# Fitting a helical minibinder to a response regulator domain

A tyrosine marked the heart of this site, on a helical face lined with methionines and edged with acidic residues. The target was a response regulator domain-containing protein from Sphingomonadales, and our binder was a 69-residue minibinder. Every structure and binding effect you will meet came from computation, and none was measured.

Target sequence: MSCDYDGRGADGVMADSKGREREGMAEGKSILVVEDEAMIGMMLEDYLETLGYRLHGIAMSVDDACDQARQGGFDAALIDCNLQGEKSWPVADILAERGVPFVFATGGMADDLPQQHASRPTLAKPFTIGAVERALGKVLAAG

Starting binder: QRRLRRALLRLLRRLQRRYLRRIARRRRYDPEIARAFTYLFEKVDIEDIDEEKEAEILAKLSELAKRIA

Structure prediction before any mutation:
């Protein structure tokens, strides 16, 4: 009870070894994918299932992604920096405001992130399943 | 690595289905695309796949997807 509002810290009161070993595990966490290339979307669907995640959905435009980010209902997001020539910064801003962890996907130009997102993890395309696993595990463990 | 192999094979099958649907719709077979699928299926099924090989396979799949589109 005393931790309901801010008791999500290190879980230090629980000397339960189960809690310490769940870091990096997918645990059926739900992932929003924001990606406009169909092959990458298919790859991510297959990779997420293999890793034990659930696909929340695939948003293919900035407007749709913003709507889904406002609606919520997912545990983390993997968002492409560019969606058909538009930057996904508004999507990232909404996710950050709502405290939803996310990873940027880049086409190899990761150095152009805006200052408010400069510390967010990034994945360079084409991303391997190990890179996806590490990036999502890191942001889910932190959040 | 068995899980990675399964994921890559599943992706290859999904892309191949897209190509077969395009052939059925547009009636245009490209033997270079067909040979690329054969090569990638064999490479994924037989070899141990480290991160460098995985990235190479994904790059070739991306190229195929553009040609199928």
């Amino acid at each position: 009870m005393s931790c309901d509002y801010d008791g999500r810290g290190a879980d230090g009161v629980m000397a339960d070894s189960k809690g310490r070993e769940r870091e990096g595990m997918a645990e059926g966490k739900s992932i929003l994918v924001v990606e406009d290339e169909a092959m990458i979307g298919m790859m991510l669907e297959d990779y997420l299932e293999t890793l034990g995640y659930r696909l929340h959905g695939i948003a293919m435009s900035v407007d749709d992604a913003c709507d889904q980010a406002r609606q919520g209902g997912f545990d983390a997001a993997l968002i492409d920096c560019n969606l058909q020539g538009e930057k996904s910064w508004p999507v990232a801003d909404i996710l950050a405001e709502r405290g939803v962890p996310f990873v940027f996907a880049t086409g190899g130009m990761a150095d152009d992130l805006p200052q408010q997102h400069a510390s967010r993890p990034t994945l360079a395309k084409p991303f391997t399943i190990g890179a996806v696993e590490r990036a999502l595990g890191k942001v889910l463990a932190a959040g | 690595q068995r899980r990675l192999r399964r994921a890559l094979l599943r992706l290859l099958r999904r892309l191949q289905r897209r190509y077969l649907r395009r052939i059925a719709r547009r009636r245009r077979y490209d033997p270079e695309i067909a040979r690329a699928f054969t090569y990638l299926f064999e490479k994924v099924d037989i070899e141990d796949i480290d991160e460098e090989k995985e990235a190479e396979i994904l790059a070739k799949l991306s190229e195929l997807a553009k040609r199928i589109a």

The binder's first helix lay along the target's Met42, Met43, Asp46 and Tyr47, while its third ran from the target's Thr128 to Met39. Each mutant was compared with the parent, meaning the best design up to that point.

## R10H/E51S/A59I

We began with R10H/E51S/A59I. The binder's Arg10 formed salt bridges with the target's Asp46 and Glu49, Glu51 engaged the target's Thr128 and Arg134, and Ala59 grazed its Pro126. Predicted affinity decreased relative to the parent. The mutant could not be placed reliably, perhaps because charge pairs were removed from both helices.

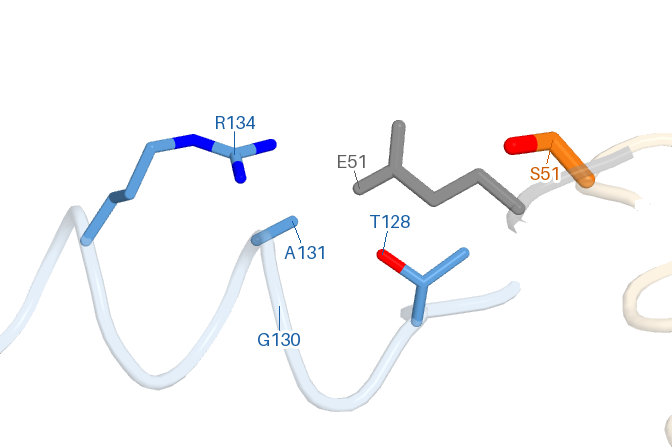
E51S is shown near the target's Thr128 and Arg134, with the old side chain gray, the new one orange and target residues blue. Dashes in these pictures mark polar contacts in a single prediction; the description keeps to bonds found in a majority of the models.

## L4E/A65S

In L4E/A65S, the binder gave up Leu4, which rested against the target's Tyr47 and Ile129, and Ala65, which met its Met39. Predicted binding improved, and this became the parent. Glu4 kept only Ile129, Ser65 stayed on Met39, and the binder's Leu8 and Glu54 let go of Tyr47. Meanwhile, its Arg3 reached the target's Ile129 and Glu133, and its Leu11 reached Met39. The binder seemed to have settled into a better position, though neither mutation could claim that alone.

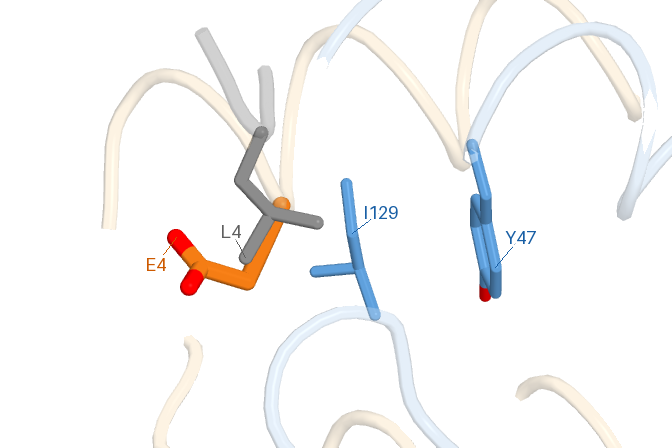
L4E is shown beside the target's Tyr47 and Ile129.

## R3V/L58I

R3V/L58I replaced that Arg3, now paired with the target's Glu133, and Leu58, now seated on the target's Pro126 and Thr128. The computed outcome was a large loss, with no dependable binding mode. Valine could not form the salt bridge, and isoleucine, branching close to the backbone, may have fitted leucine's place poorly.

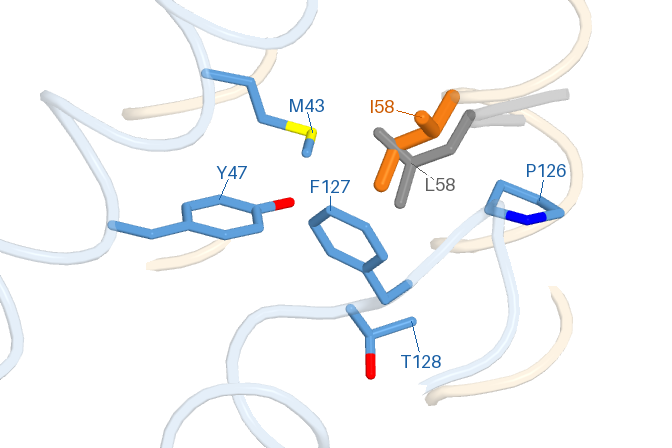
L58I is shown with the target's Met43, Tyr47, Pro126 and Thr128.

## E54P/L58A/S62L/K66Q

E54P/L58A/S62L/K66Q ran along the third helix. The binder's Glu54 hydrogen-bonded to the backbone of the target's Ile129, and Leu58 covered its Pro126 and Thr128. Ser62 and Lys66 only brushed the target's Glu37, with Ser62 also near Met39. Predicted affinity fell steeply, and no trustworthy complex emerged. Proline may have disrupted the helix, while alanine would have stripped away nonpolar surface.

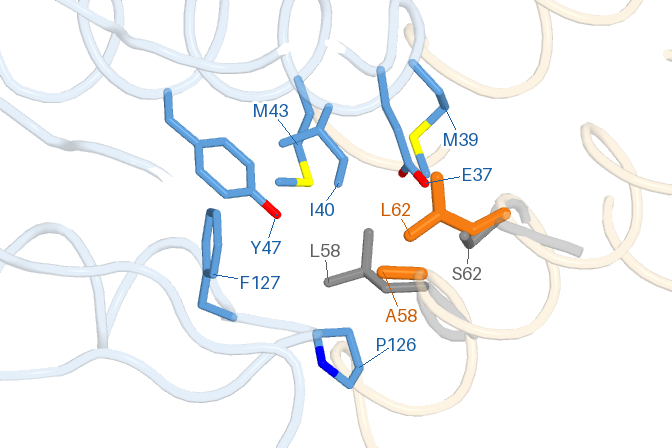
L58A and S62L are shown near the target's Glu37, Met39 and Pro126, with the mutant laid onto the parent's pose.

## L11Q/L15Y/E51L/E54Q

With L11Q/L15Y/E51L/E54Q, both helices changed. The binder's Leu11 lay against the target's Met39 and Met43, Leu15 against Met39, and Glu51 and Glu54 held the target's region around Thr128. Modelled binding deteriorated badly, and the pose became uncertain. Notice the reversal of chemistry: polar groups faced methionines, while leucine faced the target's Arg134. Either mismatch might have contributed.

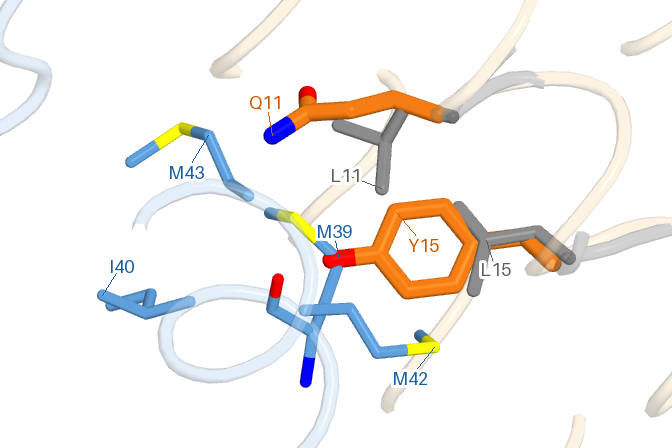
L11Q and L15Y are shown by the target's Met39, Met42 and Met43, with the mutant laid onto the parent's pose.

## S62V

S62V altered only the binder's Ser62, which skimmed the target's Glu37 and Met39. The predicted outcome was a wash, so the parent stayed. Valine made the same faint contacts, apparently too short to add anything, and the binder's Arg14 lost a hydrogen bond to the backbone of the target's Met42.

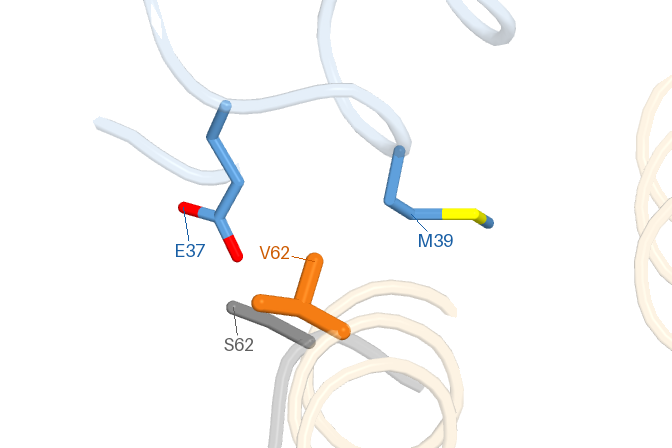
S62V is shown beside the target's Glu37 and Met39.

## A59R

A59R lengthened the binder's Ala59, which just reached the target's Pro126. Predicted affinity was maintained, and we kept the parent. Arginine leaned more fully on the proline but found no charged partner, which may explain why the added contact brought no clear benefit.

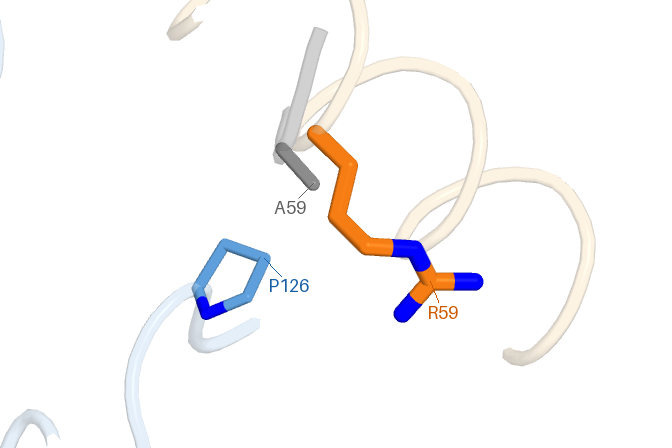
A59R is shown next to the target's Pro126.

## R3Y/E51N/A59V/S65R

R3Y/E51N/A59V/S65R changed the binder's Arg3 and Glu51, partners of the target's Glu133 and Arg134, along with Ala59 near its Pro126 and Ser65 on its Met39. Predicted binding deteriorated sharply, leaving no credible pose. Neutral side chains could not replace those neighboring salt bridges, a plausible cause that remained entangled with the other mutations.

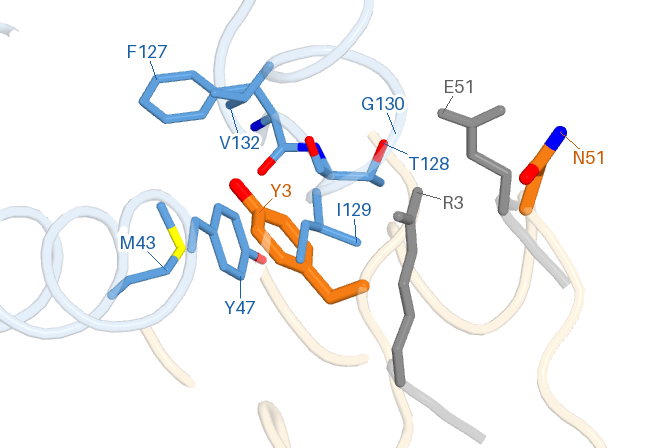
R3Y and E51N are shown near the target's Tyr47, Thr128 and Ile129, with the mutant laid onto the parent's pose.

## S62W

S62W returned to the binder's Ser62 and its glancing contact with the target's Glu37 and Met39. The computed outcome was a gain, giving us a new parent. Tryptophan hydrogen-bonded to Glu37 and spread across the target's Met39, Ile40, Lys125 and Pro126. Its broad ring apparently filled space that serine and valine had left open, while its ring NH offered a donor to the acid.

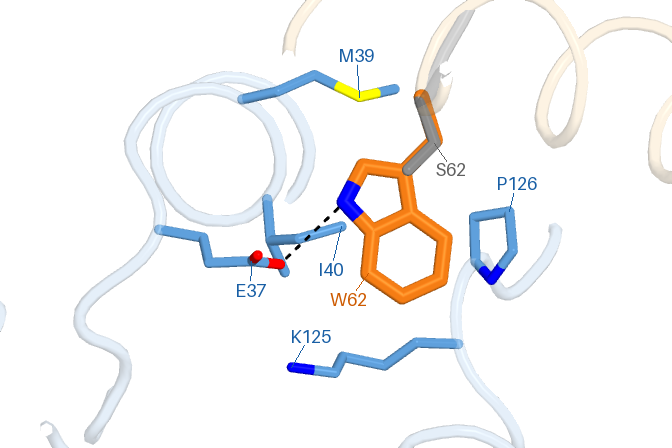
S62W is shown among the target's Glu37, Met39, Ile40, Lys125 and Pro126, with the parent laid onto the mutant's pose.

## R2F/L11K/L58G

In R2F/L11K/L58G, the binder's Arg2 had no consistent partner, Leu11 met the target's Met39 and Met43, and Leu58 met its Pro126 and Thr128. Predicted affinity dropped greatly, and the mutant found no convincing placement. A charge among methionines and a glycine in place of leucine could each have undermined the nonpolar center.

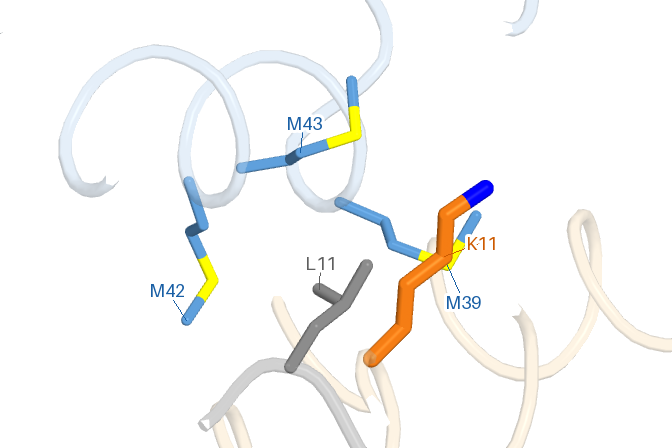
L11K is shown facing the target's Met39, Met42 and Met43.

## E51D/E54Q

E51D/E54Q was chemically conservative. The binder's Glu51 hydrogen-bonded to the target's Thr128 and paired with its Arg134, while Glu54 met Thr128 and the target's Ile129 backbone. Modelled binding deteriorated greatly. Gln54 preserved its contacts, but Asp51, shorter by one methylene, scarcely reached either partner. That pointed to reach at position 51, although the lost charge at 54 could also have mattered.

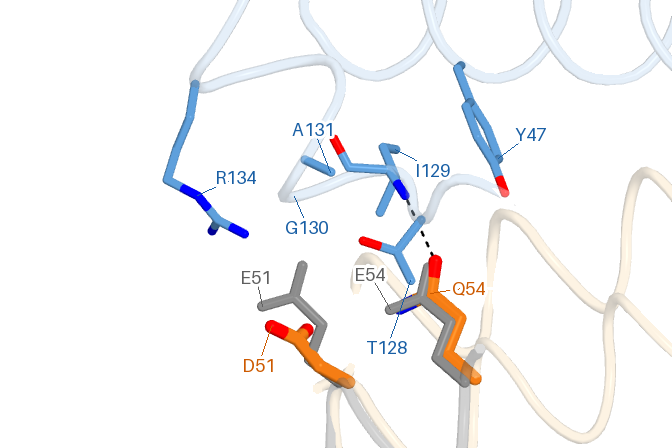
E54Q and E51D are shown with the target's Thr128, Ile129 and Arg134.

## R14K/A55G/L61M

R14K/A55G/L61M replaced the binder's Arg14, which bonded to the target's Met42 backbone, Glu45 and Asp46, plus Ala55 and Leu61, which grazed its Thr128 and Met39, respectively. The predicted outcome was a gain, and the mutant was carried forward. Lys14 kept only nonpolar contact with Met42, Gly55 remained marginal, and Met61 settled onto Met39. Elsewhere, the binder's Arg10, Leu11 and Trp62 picked up the target's Thr50, Met42 and Gly107, respectively, while Ala7 eased off the target's Tyr47. Closer packing may have outweighed the lost polar bonds, but no mutation was isolated.

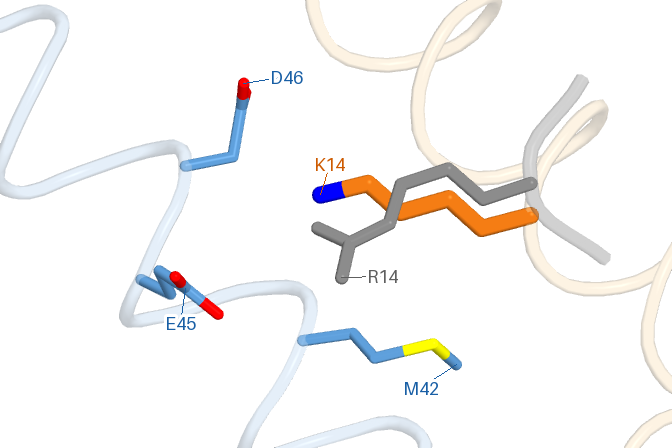
R14K is shown beside the target's Met42, Glu45 and Asp46.

## R10K/L11W/E54L/S65I

For R10K/L11W/E54L/S65I, recall that the binder's Arg10 held the target's Asp46 and Thr50, Leu11 its methionines, Glu54 its Ile129 backbone, and Ser65 its Met39. Computed affinity decreased sharply, and the binding mode was unresolved. Tryptophan may have crowded the methionines, and a leucine side chain at 54 could not hydrogen-bond.

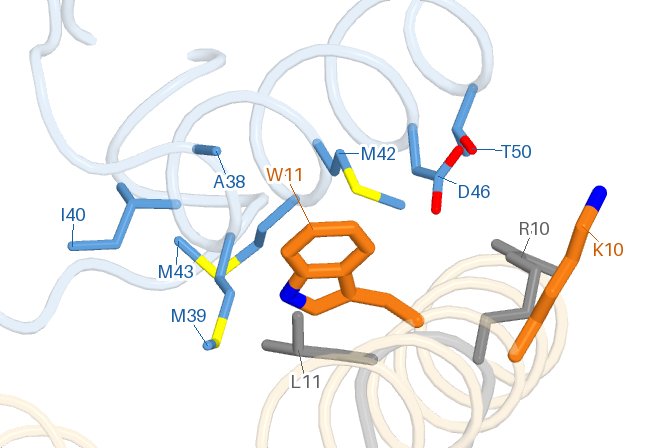
L11W and R10K are shown with the target's Met39, Met42, Met43, Asp46 and Thr50.

## A7L/R18I

A7L/R18I changed the binder's Ala7, lightly touching the target's Asp46 and Tyr47, and Arg18, resting on its Met42. Predicted binding remained comparable, and the parent stood. Leu7 nestled against the target's Asp46, Tyr47, Thr50 and Ile129, and Ile18 kept Met42. The binder's Arg10 traded Thr50 for a salt bridge to the target's Glu49, and its Lys14 paired with Asp46. The contacts did not explain why this richer interface fared no better.

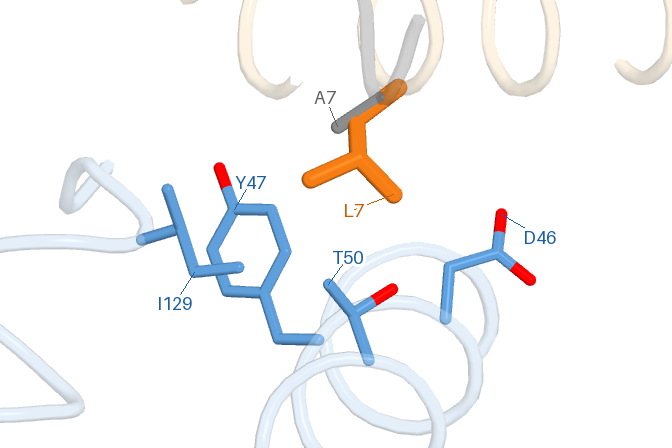
A7L is shown among the target's Asp46, Tyr47, Thr50 and Ile129.

## R3E

R3E reversed the charge of the binder's Arg3, which lay on the target's Thr50 and Ile129 and paired with its Glu133. The predicted outcome was a large loss. Glu3 retained only Thr50, and the binder's distant Trp62 slipped off the target's Gly107. This single mutation showed that position 3 mattered, probably because the arginine supplied both packing and a countercharge, whereas glutamate set acid against acid.

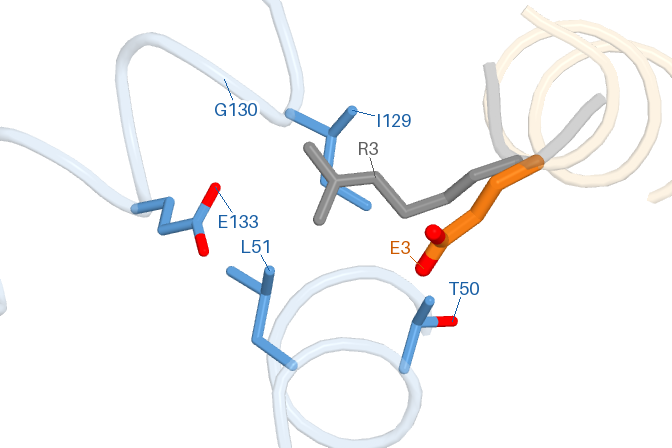
R3E is shown near the target's Thr50, Ile129 and Glu133.

## A7L/Y39E/V44I/A59Q

A7L/Y39E/V44I/A59Q revisited the binder's Ala7, near the target's Asp46 and Tyr47, and Ala59, near its Pro126. The binder's Tyr39 and Val44, on its second helix, had no lasting target contact. Predicted affinity increased, and this became the parent. Leu7, Arg10 and Lys14 behaved as in A7L/R18I, Gln59 rested on Pro126, and Glu39 and Ile44 stayed out of the interface. Since A7L had also appeared in a neutral mutant, the difference might have come from keeping Arg18, adding Gln59 or altering the second helix.

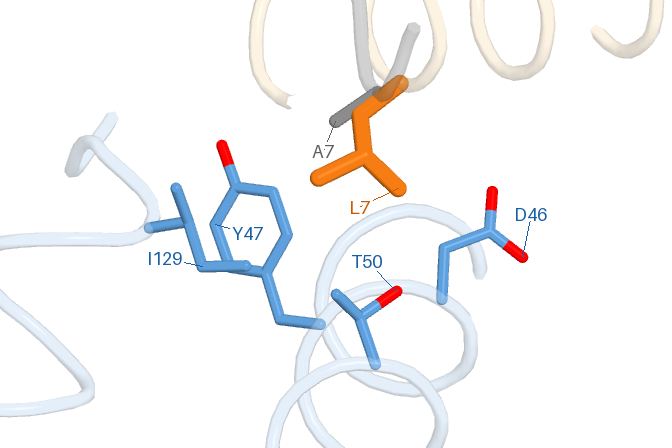
A7L is shown with the target's Asp46, Tyr47, Thr50 and Ile129.

## L11F/S65E/K66E

In L11F/S65E/K66E, the binder's Leu11 spanned the target's Met39, Met42 and Met43, Ser65 met its Met39, and Lys66 skirted its Glu37. Modelled binding deteriorated greatly. Phe11 lost Met42, Glu65 stayed on Met39, and Glu66 left the interface. The binder's Glu51 and Trp62 gained the target's Ala131 backbone and Met43, respectively, but Trp62 lost its hydrogen bond to Glu37, and the binder's Lys14 and Met61 lifted off the methionines. Either the bulkier ring or the acids added near Glu37 could have disturbed the fit.

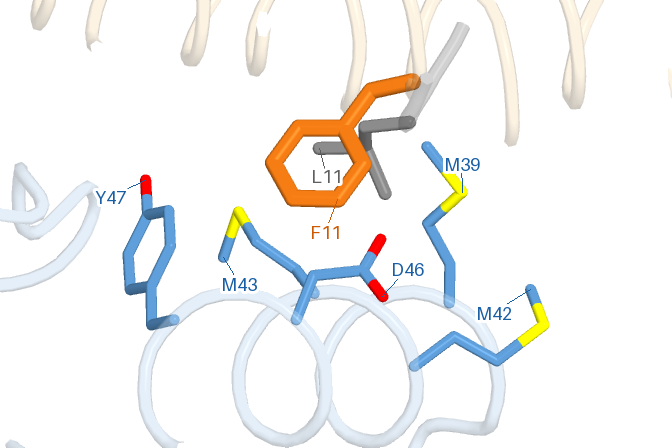
L11F is shown against the target's Met39, Met42 and Met43.

## W62T

W62T shrank the binder's Trp62, which bridged the target's Glu37, Met39, Ile40, Gly107, Lys125 and Pro126. The computed outcome was a large loss. Threonine only grazed Glu37 and Met39, and the binder's Leu15 and Gln59 lost their hold on Met39 and Pro126, respectively. A new salt bridge from the binder's Lys66 to Glu37 did not compensate, supporting the idea that the large ring anchored this end.

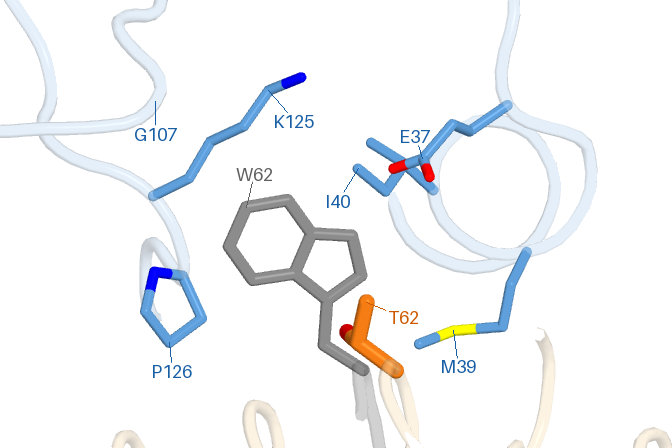
W62T is shown among the target's Glu37, Met39, Ile40, Gly107, Lys125 and Pro126.

## The resulting design

The best design overall carried L4E/A7L/R14K/Y39E/V44I/A55G/A59Q/L61M/S62W/A65S. It was predicted to bind far better than the starting binder, with a confidently modelled interface.

Final binder: QRRERRLLLRLLRKLQRRYLRRIARRRRYDPEIARAFTELFEKIDIEDIDEEKEGEILQKMWELSKRIA

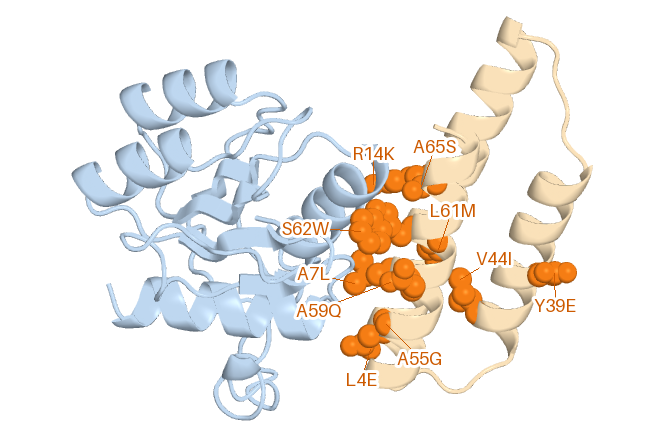
The whole final complex is shown with the target pale blue, the binder pale orange and side chains that differ from the start as orange spheres.

## What this target wanted

The clearest lessons came from single mutations. The predictions favored tryptophan at binder position 62, between the target's Glu37 and Pro126, over small side chains. They also favored arginine at position 3, beside the target's Ile129 and Glu133, and strongly disfavored glutamate there.

The remaining evidence came mostly from combined mutations and was less certain. The predictions favored leucine at binder position 11 among the target's methionines, and at 58 over its Pro126 and Thr128. They also favored glutamates at 51 and 54, reaching the target's Thr128, Arg134 and Ile129 backbone. In the best design, the binder's Arg10 and Lys14 answered the acidic edge around the target's Asp46, Leu7 covered its Tyr47, and Leu15, Met61 and Ser65 surrounded its Met39.

On these predictions, the things to avoid were polar or aromatic replacements for the binder's Leu11, smaller or beta-branched ones for Leu58, and a shortened or neutralized Glu51. Extra contact alone was not always rewarded: the models favored a nonpolar center of the right shape, bordered by charges long enough to reach their partners.